# Reading a minibinder's interface with a plant ribonuclease H

A phenylalanine sits in a loop of our target, its aromatic ring flanked by a proline and histidines, with charged and greasy helix residues nearby. The target is a ribonuclease H protein of the At1g65750 family from pigeon pea (Cajanus cajan), possibly just one domain of it. Every structure and outcome here comes from computation, with no experiment to confirm it.

The target: MCNWNNAFAGEQVHSHEVQEVTWCKPTPPMVKVNVDGSYKSGDLCVGFGGVIRDHEGTWKTGFSGRHQTTSVLLAELLGLKHGLLLAWDAGFREVQCETDSLEAFRLVSMTHVPKFHNFGVVIQQIRELLRRDWRVALSHILRQGNACADILAKMGGSLDRPFVVFGSPPHSLCEALRDDARGRSFLRL

The starting binder, 63 residues long: MTLAELVDDVEAAYILSFQDPEGRREARREMAELVRRDPELRPFLEAFDAGRFPEYLEAWRAQ

Co-folded model of the target and the binder:
């Protein structure tokens, strides 16, 4: 059974309890966009990435990218921006978008954009995407339910180009895609 | 701006502290500026300095 918070509710899981976490298929006719950011200590770049899947858990498209920063939060925000933009450009108009970054989720969900920081621009771009004429919801999920996006974000950090859109699933992603499609549970530690 | 919006700005400043050591100093500077403009926010800065910001914010929102 899939349990998750909607876009306006925070996550809640007690840290001492072992819980099963499952990636949940979206409700038809929605697609689900999962996004992530990744930073490897010592690198000059972060990776970001995401995947779009339909209500049967079937791959529709995905992306990976890199950006010259050491900010994991900016990587998470770039994942959100590019995930929403890819869904829009691919013609999807009923979308569930999920991030495992509570911080990115909070910054995007606030009543207004903080003006004092470089991230204000990317946050505003995400908010503008969310306000387009489509049915879109943003939610925070636990990282154990975000394995496919994590793989794509890590691939992004190793790309020989700044951004790629995948026409078919990369080979390294196939096992994680099958796990999610069949409802495999993971333990939150 | 409403008080809730001002508290969101303080939370946004707090979130910057997770970026890197320079991010923590920048977060404090922004939070201090917010407090200077709106002194009612000072307890948030005090909670930040004491390492209790998340607990204080949660309590503030529960009332």
């Amino acid at each position: 059974m899939c349990n998750w918070n909607n876009a306006f509710a925070g996550e809640q899981v007690h840290s001492h309890e072992v819980q099963e976490v499952t990636w949940c298929k979206p409700t038809p006719p929605m697609v689900k966009v999962n996004v992530d950011g990744s930073y490897k200590s010592g690198d000059l770049c972060v990776g970001f990435g995401g995947v779009i899947r339909d209500h049967e858990g079937t791959w529709k498209t995905g992306f990976s990218g890199r950006h010259q920063t050491t900010s994991v939060l900016l990587a998470e925000l770039l994942g959100l921006k590019h995930g929403l933009l890819l869904a829009w450009d691919a013609g999807f108009r009923e979308v569930q978008c999920e991030t495992d970054s509570l911080e990115a989720f909070r910054l995007v969900s606030m009543t207004h954009v903080p003006k004092f920081h470089n991230f204000g621009v990317v946050i505003q771009q995400i908010r503008e995407l969310l306000r387009r004429d489509w049915r879109v919801a943003l939610s925070h999920i636990l990282r154990q339910g975000n394995a496919c996006a994590d793989i794509l974000a890590k691939m992004g950090g190793s790309l020989d180009r700044p951004f790629v859109v995948f026409g078919s699933p990369p080979h390294s992603l196939c096992e994680a895609l099958r796990d999610d499609a069949r409802g495999r549970s993971f333990l939150r530690l | 701006m409403t008080l809730a919006e001002l508290v969101d700005d303080v939370e946004a400043a707090y979130i910057l502290s997770f970026q890197d050591p320079e991010g923590r100093r920048e977060a404090r500077r922004e939070m201090a500026e917010l407090v200077r403009r709106d002194p009612e926010l000072r307890p948030f800065l005090e909670a930040f300095d004491a390492g209790r910001f998340p607990e204080y914010l949660e309590a503030w929102r529960a009332q």

The binder meets the site mainly through its first helix. Each mutant changes one binder residue in the best design so far and is compared with that design.

## 1. Alanine 12 to valine

Is it true that mutating alanine 12 to valine strengthens binding? No, predicted binding gets weaker. Ala12, in the first helix, nestles against the target's Met110 and Pro114. The mutant has no reliable modelled pose, so we can only infer that a branched side chain is too bulky here.

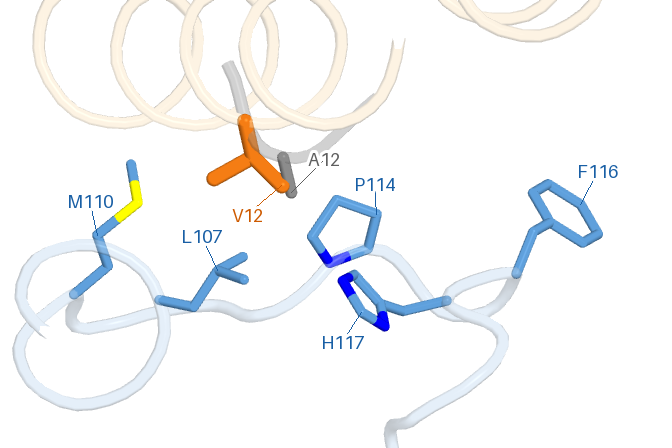
Alanine 12 to valine near the target's Met110 and Pro114, with the old side chain gray, the new one orange and target residues blue. Only one of the repeated predictions is pictured each time, with dashes for its possible hydrogen bonds; some don't hold up in repeat predictions, and the text doesn't count them.

## 2. Alanine 13 to isoleucine

Suppose alanine 13 becomes isoleucine: is this a poorer binder? Yes, it is predicted to be. Ala13 rests against the target's loop phenylalanine, Phe116. Isoleucine might crowd that ring, but the mutant's placement is too uncertain to tell.

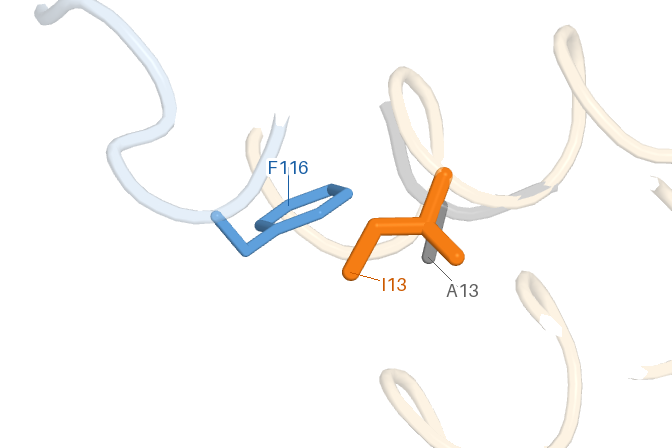
Alanine 13 to isoleucine beside the target's Phe116, with the mutant laid onto the earlier design's pose.

## 3. Aspartate 9 to glutamate

How does mutating aspartate 9 to glutamate change binding? It erodes predicted binding. Asp9 lies against the target's His112 and hydrogen bonds to it. Glutamate keeps the charge but adds a carbon, which may spoil that geometry, though again no trustworthy pose emerges. The starting design stays.

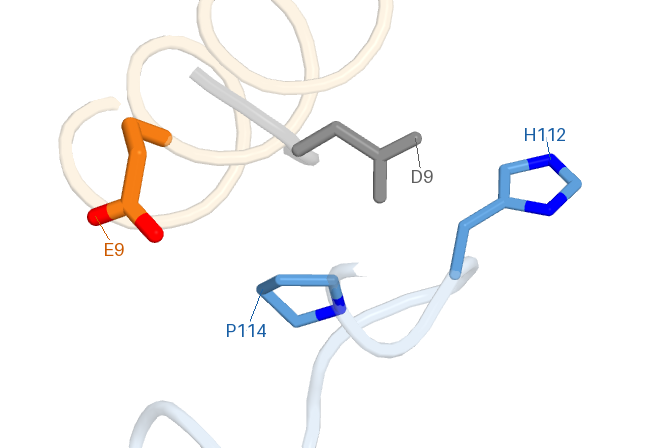
Aspartate 9 to glutamate near the target's His112 and Pro114.

## 4. Phenylalanine 18 to arginine

Does mutating phenylalanine 18 to arginine strengthen binding? Yes, predicted binding improves. Phe18, further along the first helix, has no lasting contact with the target. Arginine reaches the target's Glu103, leaning on it and forming a salt bridge. That pairing of opposite charges seems to outweigh a lost contact between the binder's Leu16 and the target's His117. Arg18 is carried forward.

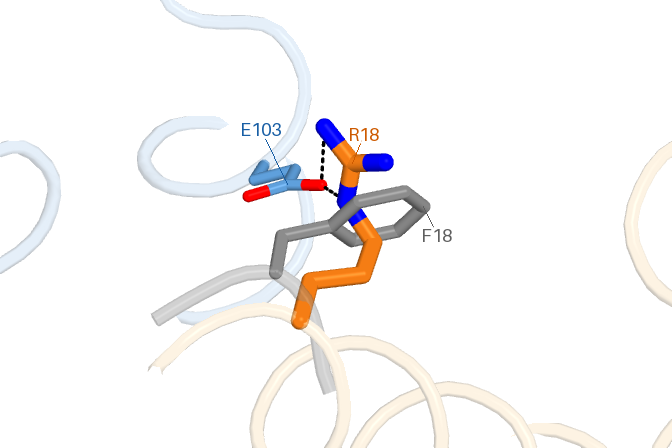
Phenylalanine 18 to arginine beside the target's Glu103.

## 5. Arginine 18 to tyrosine

Suppose arginine 18 becomes tyrosine: does binding suffer? Yes, the prediction is poorer. The uncharged ring gives up the salt bridge to Glu103 and finds no stable partner. The binder's Met1 and Leu16 pick up the target's His112 and His117, respectively, apparently without making up the loss.

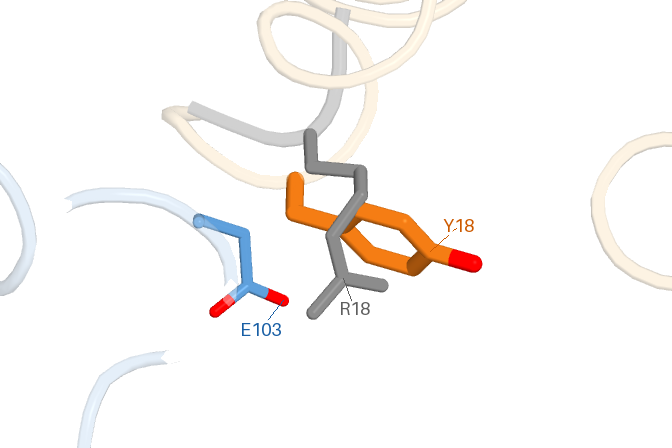
Arginine 18 to tyrosine beside the target's Glu103.

## 6. Glutamine 19 to histidine

What does mutating glutamine 19 to histidine do? It leaves predicted binding about as it is. Gln19 hydrogen bonds to the target's Ser71 and touches its Leu73. Histidine keeps the leucine contact and hydrogen bonds to Glu103 instead, seemingly an even trade. Gln19 stays.

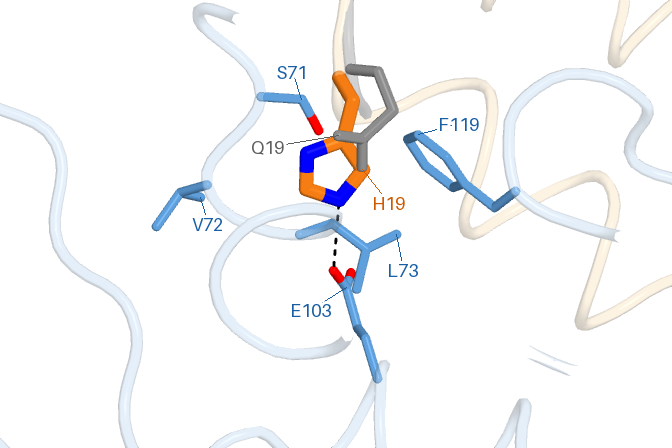
Glutamine 19 to histidine among the target's Ser71, Leu73, Glu103 and Phe119.

## 7. Arginine 18 to histidine

Is it true that mutating arginine 18 to histidine strengthens binding? No, modelled binding weakens. Histidine still reaches the target's Glu103, but with a hydrogen bond in place of the salt bridge. Shorter and mostly neutral, it is probably a weaker partner for an acid.

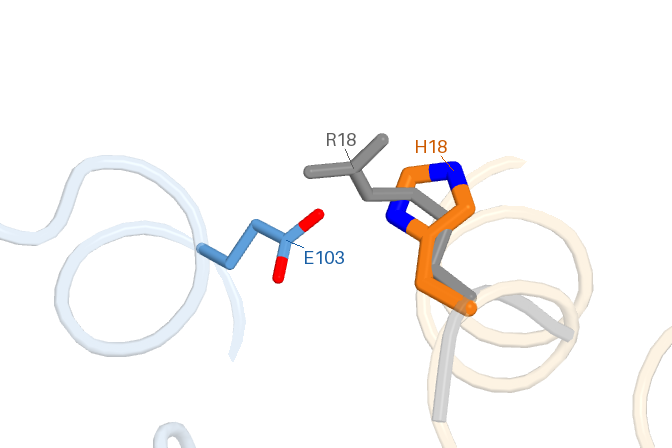
Arginine 18 to histidine beside the target's Glu103.

## 8. Aspartate 8 to tyrosine

Suppose aspartate 8 becomes tyrosine: is this a poorer binder? Yes, by prediction. Asp8, early in the first helix, forms a salt bridge with the target's Arg106 and touches its Met110. Tyrosine loses the bridge and only grazes the methionine. Other contacts reshuffle, with the binder's Glu11 leaving Met110 and its Ala12 leaving Pro114, suggesting that the ring unsettles the helix's fit.

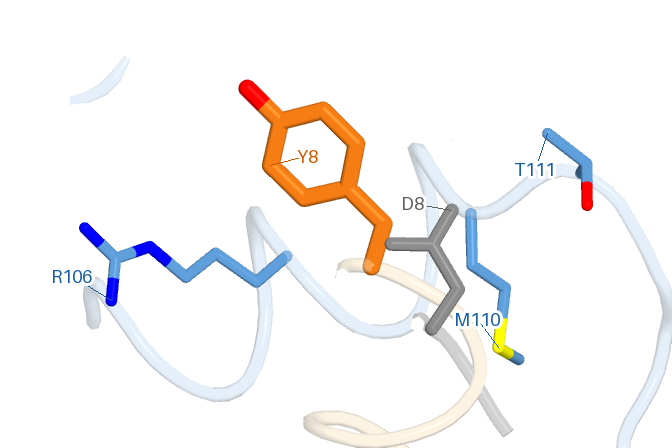
Aspartate 8 to tyrosine near the target's Arg106, Met110 and Thr111.

## 9. Arginine 18 to glutamate

How does mutating arginine 18 to glutamate affect binding? It lowers the predicted strength. A negative charge now sits close to the target's Glu103, likely turning attraction into repulsion. The binder's Asp9 also loses its hydrogen bond to His112. Arg18 stays.

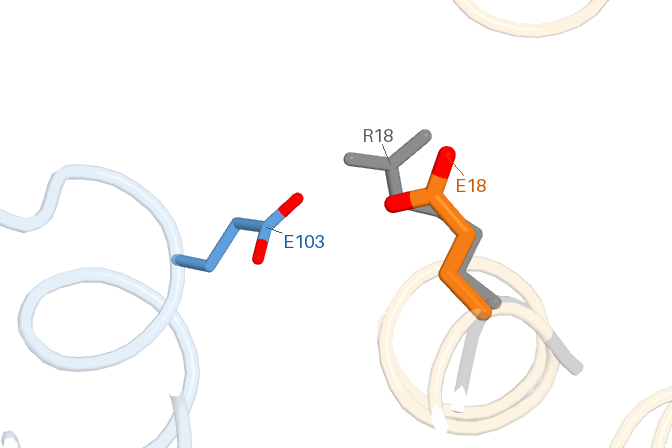
Arginine 18 to glutamate beside the target's Glu103.

## 10. Glutamate 30 to tyrosine

Does mutating glutamate 30 to tyrosine strengthen binding? Yes, computed binding improves. Glu30, in the second helix, touched the target's Phe116 at the start but no longer does so consistently. Tyrosine settles against that ring, plausibly a better match than a charged group. The binder's Leu16 also gains the target's Leu107 and Pro114, while Arg18 stops leaning on Glu103 but keeps its salt bridge. Tyr30 is carried forward.

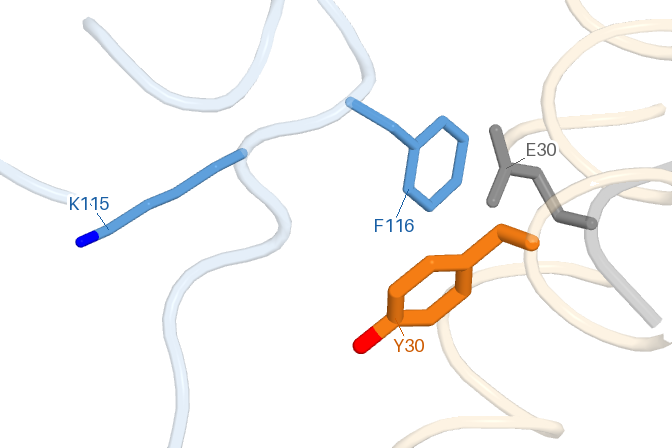
Glutamate 30 to tyrosine near the target's Lys115 and Phe116.

## 11. Aspartate 8 to tryptophan

Suppose aspartate 8 becomes tryptophan: does binding suffer? Yes, the prediction is far poorer. The large ring spreads over the target's Arg106, Ser109 and Met110, but the salt bridge is gone and the binder's Glu11 slips off Met110. Covering more surface appears to be a poor substitute for a polar partnership here.

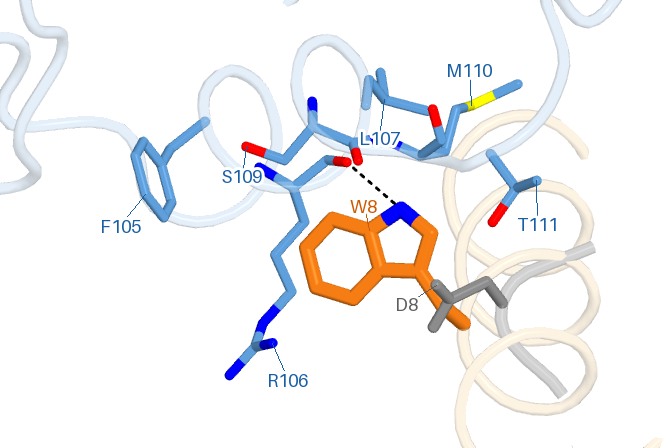
Aspartate 8 to tryptophan near the target's Arg106, Ser109 and Met110.

## 12. Aspartate 8 to glutamate

What does mutating aspartate 8 to glutamate do? It boosts predicted binding. The longer acid keeps the Met110 contact and trades the Arg106 salt bridge for hydrogen bonding to the target's Thr111, backbone included. The binder's Glu5 now touches that threonine too. The extra reach may anchor the helix more firmly, while Glu11 still pairs with Arg106. Glu8 is carried forward.

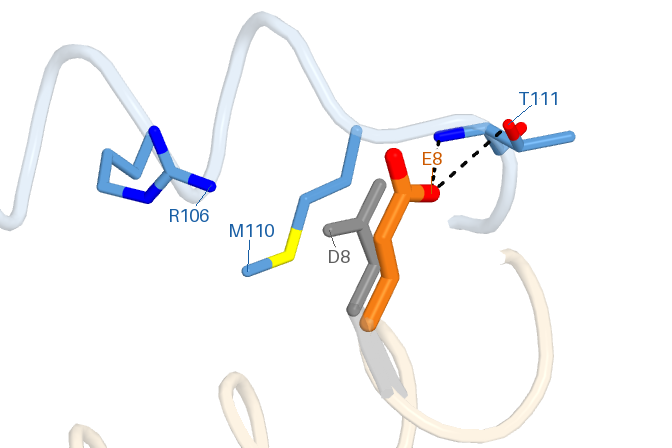
Aspartate 8 to glutamate near the target's Arg106, Met110 and Thr111.

## 13. Glutamine 19 to glutamate

Is it true that mutating glutamine 19 to glutamate strengthens binding? No, predicted binding is essentially unchanged. Both side chains hydrogen bond to the target's Ser71 and lie against its Leu73 and Phe119. With nearly the same shape, the added charge seems to matter little. Gln19 stays.

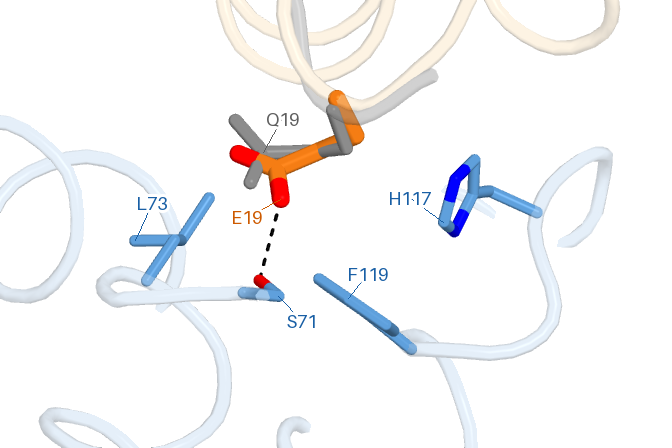
Glutamine 19 to glutamate among the target's Ser71, Leu73, His117 and Phe119.

## 14. Glutamate 8 to leucine

Suppose glutamate 8 becomes leucine: is this a poorer binder? Yes, a far poorer one in the prediction. Leucine's side chain cannot hydrogen bond to the target's Thr111, and it loses Met110 as well. The binder's Gln19 and Asp20 gain contacts with His117, but these apparently cannot replace the polar anchor. Glu8 stays.

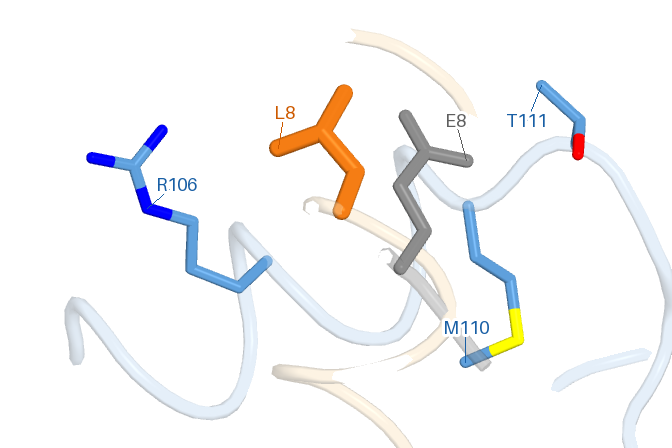
Glutamate 8 to leucine near the target's Arg106, Met110 and Thr111.

## 15. Aspartate 20 to glycine

How does mutating aspartate 20 to glycine change binding? It erodes predicted binding. Neither residue, in the loop after the first helix, touches the target consistently, so direct contacts don't explain this. Glycine may loosen the loop: contacts shift along the helix, with the binder's Glu5 leaving Thr111 and its Leu16 leaving Leu107. Asp20 stays.

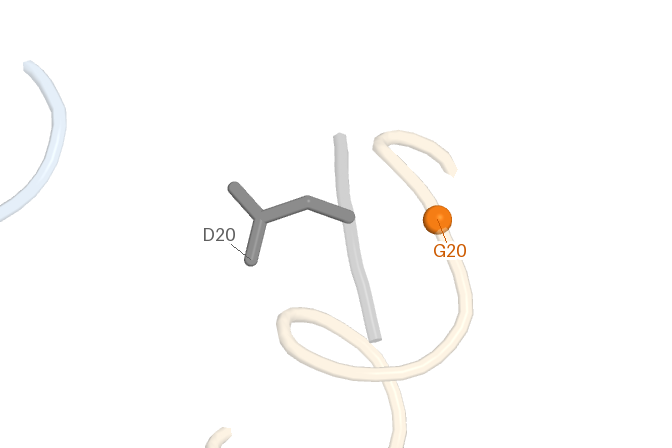
Aspartate 20 to glycine, with no target residue close enough to be drawn.

## What the target wants

The best design overall is mutant 12, which combines phenylalanine 18 to arginine, glutamate 30 to tyrosine and aspartate 8 to glutamate. Its interface is confidently modelled, and it is predicted to bind far better than the starting design.

Its sequence: MTLAELVEDVEAAYILSRQDPEGRREARRYMAELVRRDPELRPFLEAFDAGRFPEYLEAWRAQ

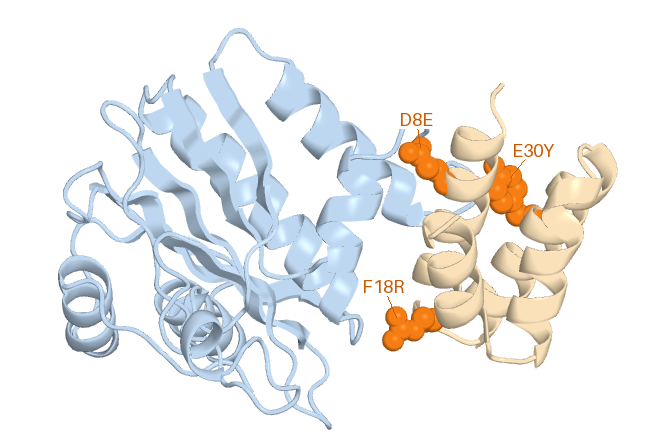
The final complex, with the target pale blue, the binder pale orange and the side chains that differ from the start as orange spheres.

The predictions favor a greasy center with well-matched polar residues around it. The binder's Ile15 and Leu16, neither of them varied, cover the target's Leu107, and Leu16 extends over the loop around Phe116. Tyrosine at binder position 30 suits that phenylalanine, while positions 12 and 13 do better as alanine than with the branched side chains tried.

Around this center, the predictions favor glutamate at binder position 8 for the target's Thr111, the shorter aspartate at 9 for His112, and arginine at 18 for Glu103. The binder's Glu11, also never varied, supplies the salt bridge to Arg106. Position 19 accepts glutamine, histidine or glutamate about equally.

The choices to avoid, by these predictions, are aromatic or greasy side chains at position 8, neutral or acidic ones at 18, extra bulk at 12 and 13, and glycine at 20.